The starting design is a 63-residue minibinder that lies along the strands of its target, molybdopterin-guanine dinucleotide biosynthesis protein B from Bacillaceae. All structures and binding outcomes here are computed predictions, and none is measured.

Target: MALGRAMKLLQIVGFSNSGKTTLIEKALQYMVEKGLSVATIKHHGHGKKLLALDTGKDSHRYREAGAVGSAVAASETLQLQVQKKEPWSAEEILSIYEKLDLDGVLIEGFKQEPFPKIAMIRHTEDLTMFEGMENLQAVIYWEAIDGLEKKGISFFHIKEEQAYLEWMYQQLEAKHE

Starting design: MKERPFGEPEIEADDDGTLLISVPFSENGSSKMSPDQKEILKEVKEVLKKFVNGDLEIKVKLV

Backbone model:
Amino acid sequence: MALGRAMKLLQIVGFSNSGKTTLIEKALQYMVEKGLSVATIKHHGHGKKLLALDTGKDSHRYREAGAVGSAVAASETLQLQVQKKEPWSAEEILSIYEKLDLDGVLIEGFKQEPFPKIAMIRHTEDLTMFEGMENLQAVIYWEAIDGLEKKGISFFHIKEEQAYLEWMYQQLEAKHE
Amino acid sequence: MKERPFGEPEIEADDDGTLLISVPFSENGSSKMSPDQKEILKEVKEVLKKFVNGDLEIKVKLV
């Protein structure tokens, strides 16, 4: 464990259906292809509950044994489900990730946290909800926004995928020299 | 590129105190974890014990 190296964090914020989950999936793939070890956090708010883990599936046992006739086995997922009385804080969750030697973490939710953020907006009127957030560093917008400019904030149209994925990568990049 | 025993982890949390940790393994075809994977799991379990008052549930699931 490189204890003297901090994990880099980037929050993704936006209203429901702004494209956050898709962005995170694409950014994760992009970052991994460029050599970063990255993990995700997703907070389910507003009464949404996580589903109970499924156990004992026969297809799971077949793949573990490699019996389904393939030397190229499917990946396995280790899942742990835990419960406590109080909601989990971002700090508590990040302490778990410190054990995994990660370069960075992409965070969906925990909107009150002051971590560096990129916002996704579908409509130009939504910008005012996000431009005052602490540590907002970039905006991805769906609708064309003429003349939009604010010092210290990068703006990307949703179609400029390479540009904003590279920007996100640079936020999480670890320097080893 | 870093070499690691697992793929990209995901942690999900809700407001009712439920946490779901998913760690995909990139080493395919085995239900047996490597020594490195077992050690990482042990460390994660020790951290989790600080926050929970109950049994940890571990399930192995194909991605």

The binder's first strand pairs with target Thr40 to His44, and its second with target Leu78 to Lys84. Its helix rests on a target helix bearing Ile96, Lys99 and Leu100. Each step is compared with the incumbent, the best design so far.

The first step substitutes binder asparagine 28 to leucine, in a loop where it has no steady target contact. No effect on affinity is expected. Leu28 reaches target Ala73, but binder Ile40 leaves target Leu100, so the changes may cancel.

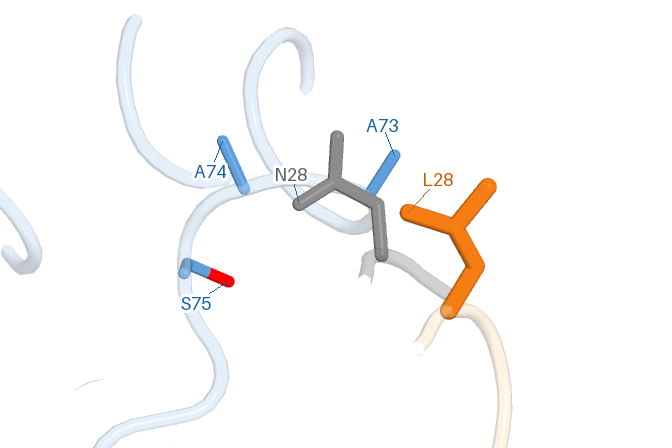
Asparagine 28 to leucine near target Ala73 and Ser75, with the old side chain gray, the new one orange and target residues blue. These views use one predicted model apiece and draw its polar contacts as dashes; the text follows the consensus of the predictions, so the two can differ.

Next come serine 22 to arginine and valine 47 to alanine together. Ser22 hydrogen-bonds to target Gln79, and helical Val47 touches target Ser95, Ile96 and Lys99. Predicted affinity is gained, and this design becomes the incumbent. Arg22 only grazes the target, while Ala47 keeps Ile96 and Lys99. The pose shifts, bringing binder Met33 onto target Ala73 and binder Gln37 to the backbone of target Ala74. A smaller residue may let the helix settle, but neither substitution is tested alone.

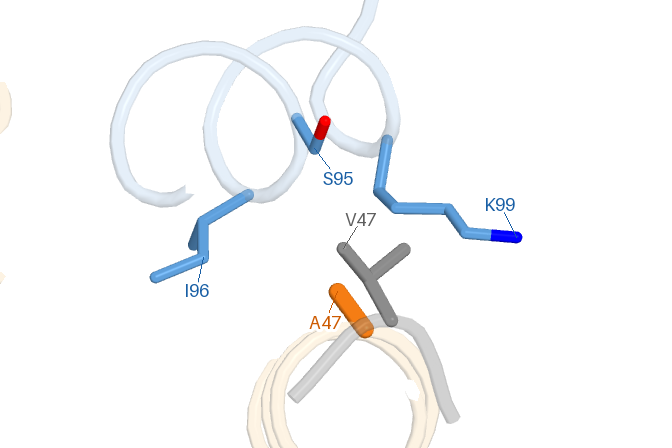
Valine 47 to alanine beside target Ser95, Ile96 and Lys99, with the old binder laid onto the new pose.

Arginine 4 to alanine alters a loop residue that hydrogen-bonds to target Ser37 and the backbone of target Asp101. The modeled complex is essentially unaffected. Ala4 makes no steady contact, which suggests those bonds are dispensable.

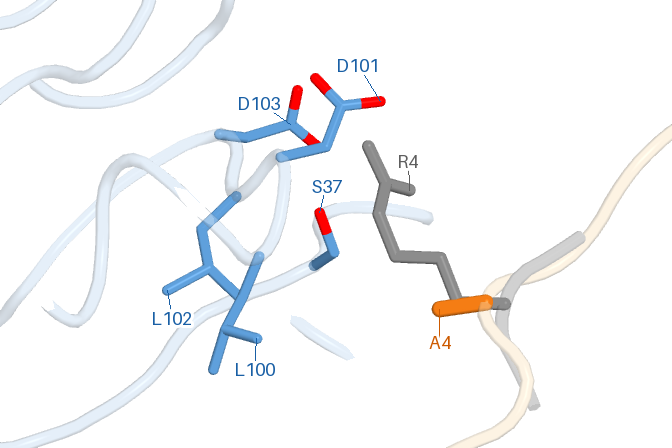
Arginine 4 to alanine near target Ser37 and Asp101.

Glutamate 12 to tyrosine changes a first-strand residue that hydrogen-bonds to target His44 and touches target Leu50. It has no appreciable effect on predicted binding. The ring lies against target Lys42 and His44, perhaps making up for the lost bond.

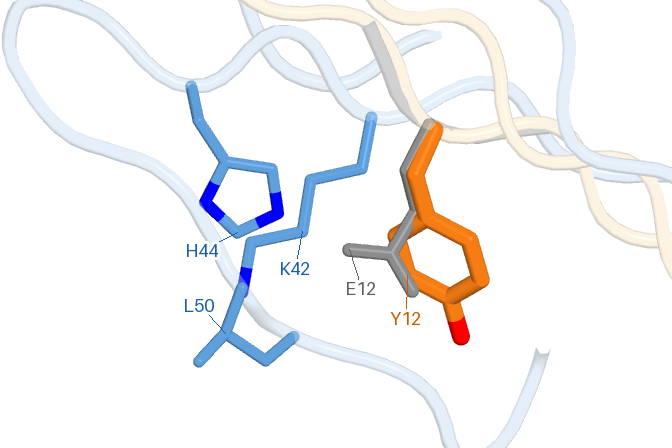
Glutamate 12 to tyrosine with target Lys42, His44 and Leu50.

Leucine 48 to alanine shortens a helix residue seated on target Trp88 and Ile96. The expected effect on affinity is detrimental. Ala48 hardly reaches either, probably leaving this hydrophobic patch underfilled, and binder Gln37 loses its hydrogen bonds to the target backbone.

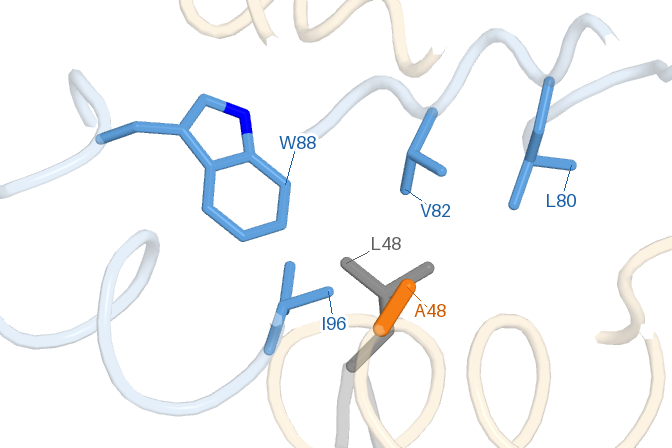
Leucine 48 to alanine facing target Val82, Trp88 and Ile96.

The next step pairs arginine 4 to asparagine with glutamate 43 to aspartate. Arg4 bonds to target Ser37 and Asp101, while helical Glu43 just brushes target Lys99. Much predicted affinity is lost. Asn4 lies on target Leu100, Asp43 remains marginal, and binder Ile11 leaves target Ile96. Since alanine is tolerated at position 4, the missing arginine is an unlikely explanation. Asn4 may disturb the loop, or aspartate, a poor helix former, may unsettle the helix.

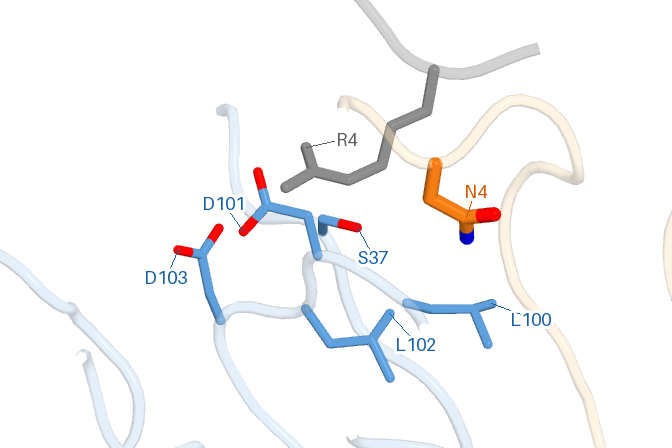
Arginine 4 to asparagine near target Ser37, Leu100 and Asp101.

Glutamate 12 to glutamine removes the charge from the residue meeting target His44 and Leu50. In the model, the complex is about as stable as before. Gln12 keeps both contacts, and with the tyrosine result this implies that no charge is needed here.

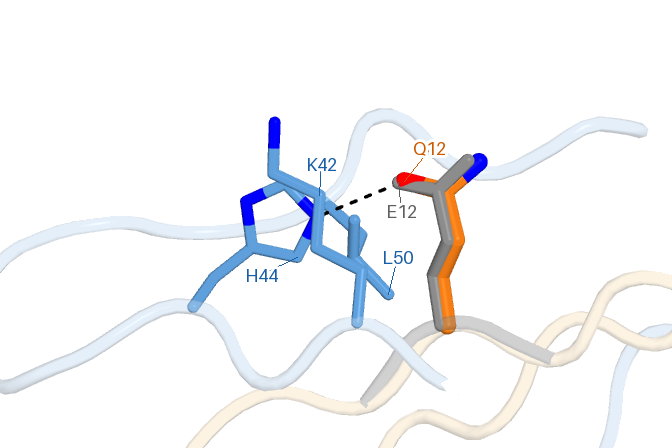
Glutamate 12 to glutamine with target His44 and Leu50.

Leucine 48 to tryptophan comes with phenylalanine 51 to histidine. Leu48 sits on target Trp88 and Ile96, and Phe51 on target Glu92 and Ser95. The pair greatly weakens predicted binding. Trp48 leaves Ile96 and spreads across target Val68, Val82 to Lys84 and Trp88, while His51 touches target Lys84 and Glu92. Binder Met33 and Gln37 lose contacts too. The bulky indole may displace the helix, though the more polar histidine could also be responsible.

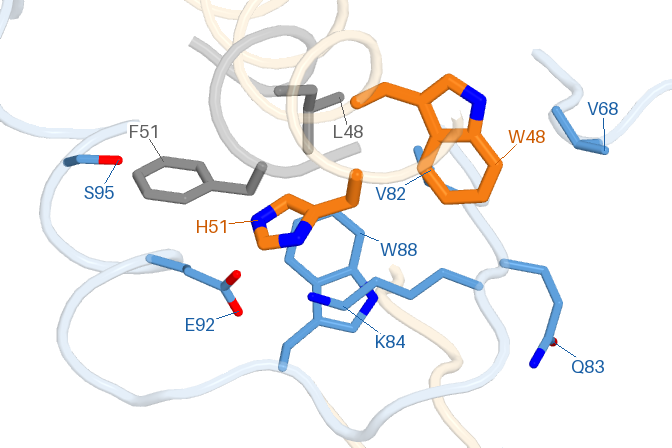
Leucine 48 to tryptophan and phenylalanine 51 to histidine around target Val82, Trp88 and Glu92.

Another step on the helix combines glutamate 43 to tryptophan with phenylalanine 51 to tyrosine. Glu43 skims target Lys99, and Phe51 rests on target Glu92 and Ser95. The predicted effect on affinity is detrimental. Trp43 touches target Leu100 and hydrogen-bonds to the backbone of target Ile96, and Tyr51 touches target Trp88 and Glu92 and bonds to Ser95. However, binder Ile40 and Val44 lose Leu100 and Ile96, so the larger residues may be displacing better packing. Their effects cannot be separated.

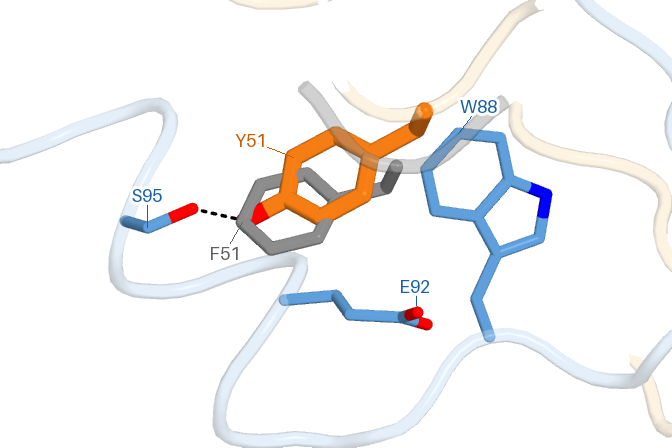
Phenylalanine 51 to tyrosine beside target Trp88, Glu92 and Ser95.

Leucine 48 to isoleucine is tried with aspartate 55 to proline. Leu48 contacts target Trp88 and Ile96, and the backbone of Asp55, in the third strand, pairs with target Ala65 and Ala67. Predicted affinity is neither gained nor lost. Ile48 keeps both partners and adds target Val82, consistent with a site suited to leucine's size. Pro55, which has no amide hydrogen, retains only the Ala67 pairing.

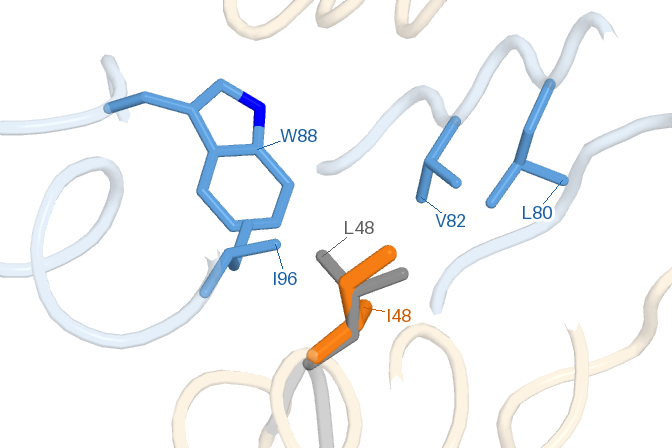
Leucine 48 to isoleucine facing target Val82, Trp88 and Ile96.

Proline 24 to leucine changes a second-strand residue in faint contact with target Glu76 and Thr77. The modeled complex is destabilized. Leu24 lies against Thr77, but binder Ile40 loses target Leu78 and Leu100. Proline's rigidity may help hold this region in place.

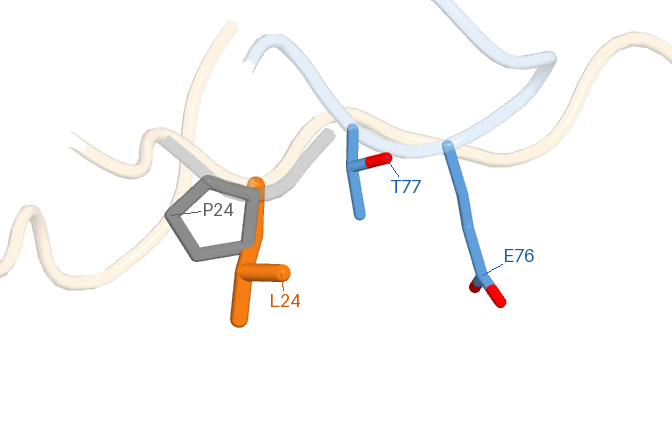
Proline 24 to leucine beside target Glu76 and Thr77.

Leucine 62 to asparagine puts a polar group in the third strand, where leucine scarcely touches target Ala73. Predicted binding is essentially unchanged. Asn62 is equally peripheral, which probably explains the tolerance.

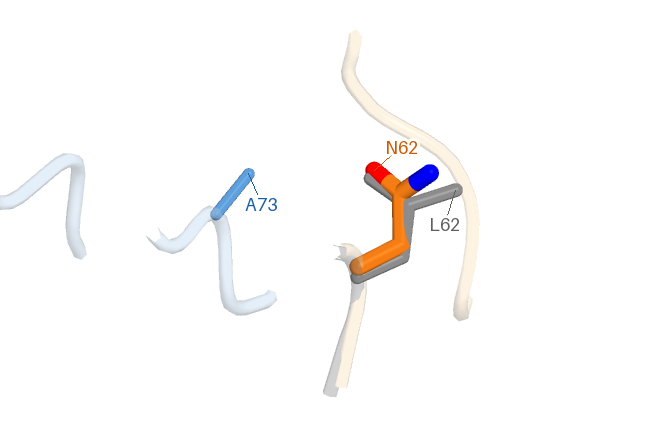
Leucine 62 to asparagine near target Ala73.

Leucine 62 to valine replaces the same residue at the edge of target Ala73. The expected effect on affinity is beneficial, and this design becomes the incumbent. Val62 still only grazes Ala73, so its contacts do not explain the gain. Its branched side chain favors strand geometry more than leucine or asparagine does, and may steady the backbone.

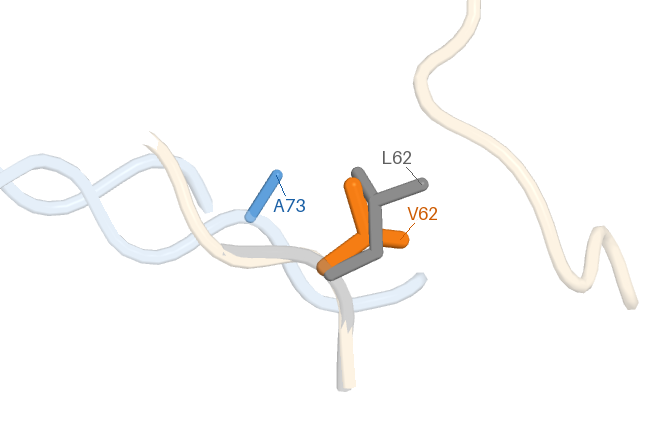
Leucine 62 to valine near target Ala73.

Arginine 4 to leucine replaces a residue that bonds to target Ser37 and here also forms a salt bridge with target Asp101. As a result, predicted affinity falls sharply. Leu4 settles against target Ser37, Leu100 and Leu102, and binder Ile11 leaves target Ile96, as it does in the asparagine variant. With alanine tolerated earlier, the likelier cause is a side chain pressing toward Leu100 and disturbing nearby packing.

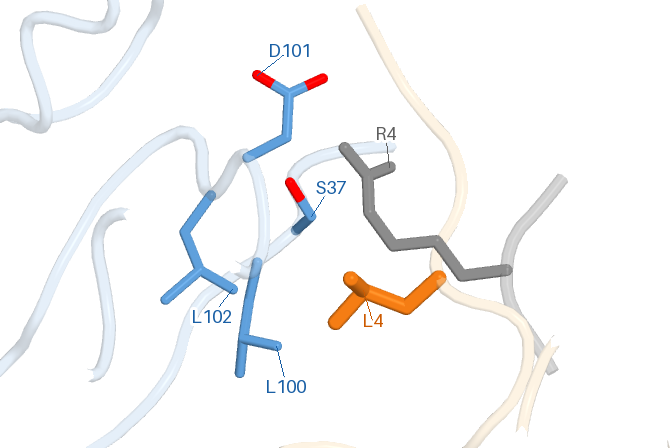
Arginine 4 to leucine among target Ser37, Leu100, Asp101 and Leu102.

Valine 23 to leucine enlarges a second-strand residue whose backbone pairs with target Leu78. When it is modeled, the complex is destabilized. Leu23 keeps the pairing and adds side-chain contact with Leu78, but the pose shifts. The longer side chain may crowd the site and suit the strand less well.

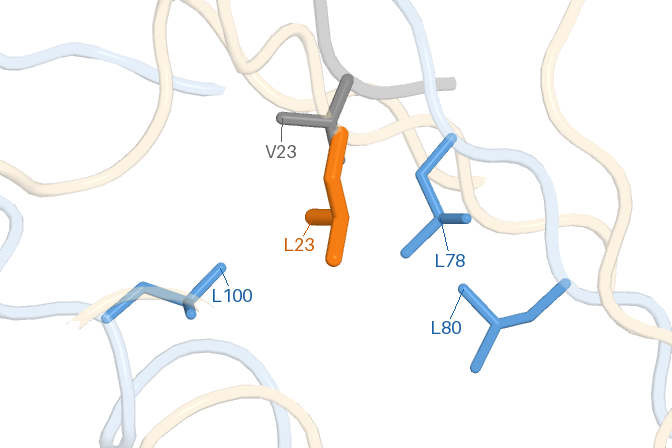
Valine 23 to leucine near target Leu78, Leu80 and Leu100.

Threonine 18 to arginine changes a second-strand residue that touches target Leu50 and hydrogen-bonds to target Gln83. It has no clear effect on predicted binding. Arg18 preserves both interactions, which may be why its positive charge is tolerated near target Lys49.

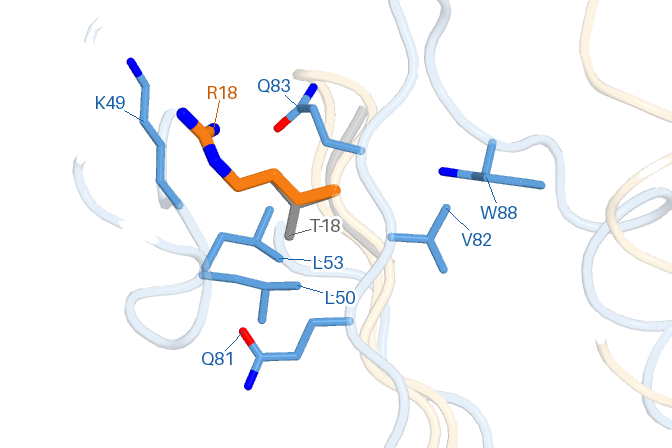
Threonine 18 to arginine near target Lys49, Leu50 and Gln83.

The best design overall carries serine 22 to arginine, valine 47 to alanine and leucine 62 to valine. It is predicted to bind far better than the start, with a confidently modeled interface.

Final design: MKERPFGEPEIEADDDGTLLIRVPFSENGSSKMSPDQKEILKEVKEALKKFVNGDLEIKVKVV

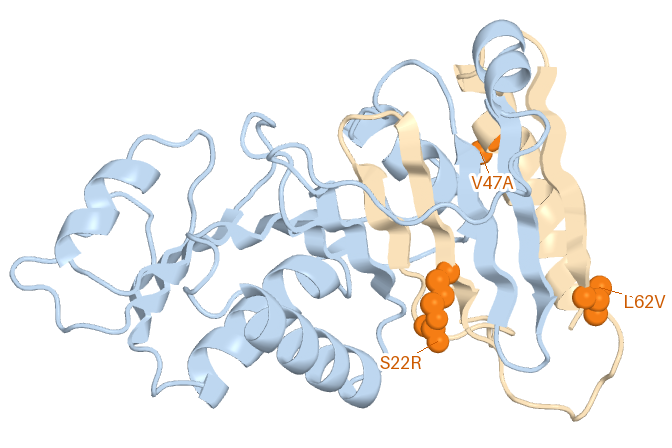
The final complex, with the target pale blue, the binder pale orange and side chains that differ from the start as orange spheres.

The predictions favor a binder that pairs backbone with three target segments: Thr40 to His44, Leu78 to Lys84, and Ala67 to Ala73, the last a pairing absent from the start. Hydrophobic side chains complete the interface, with binder Ile11, Leu19, Ile40, Val44 and Leu48 covering target Trp88, Ile93, Ile96 and Leu100. Position 48 does best with a medium aliphatic residue, and the preferred strand residues are valine at 23 and 62 and proline at 24. Ala47 and Arg22 are supported only as a pair, while positions 12, 18 and 28 tolerate the alternatives tried.

The predictions argue against alanine at 48, leucine at 4, 23 or 24, and the tested pairs that alter Glu43 or Phe51. Added contacts are no guide by themselves, since several substitutions touch more of the target yet lower predicted affinity.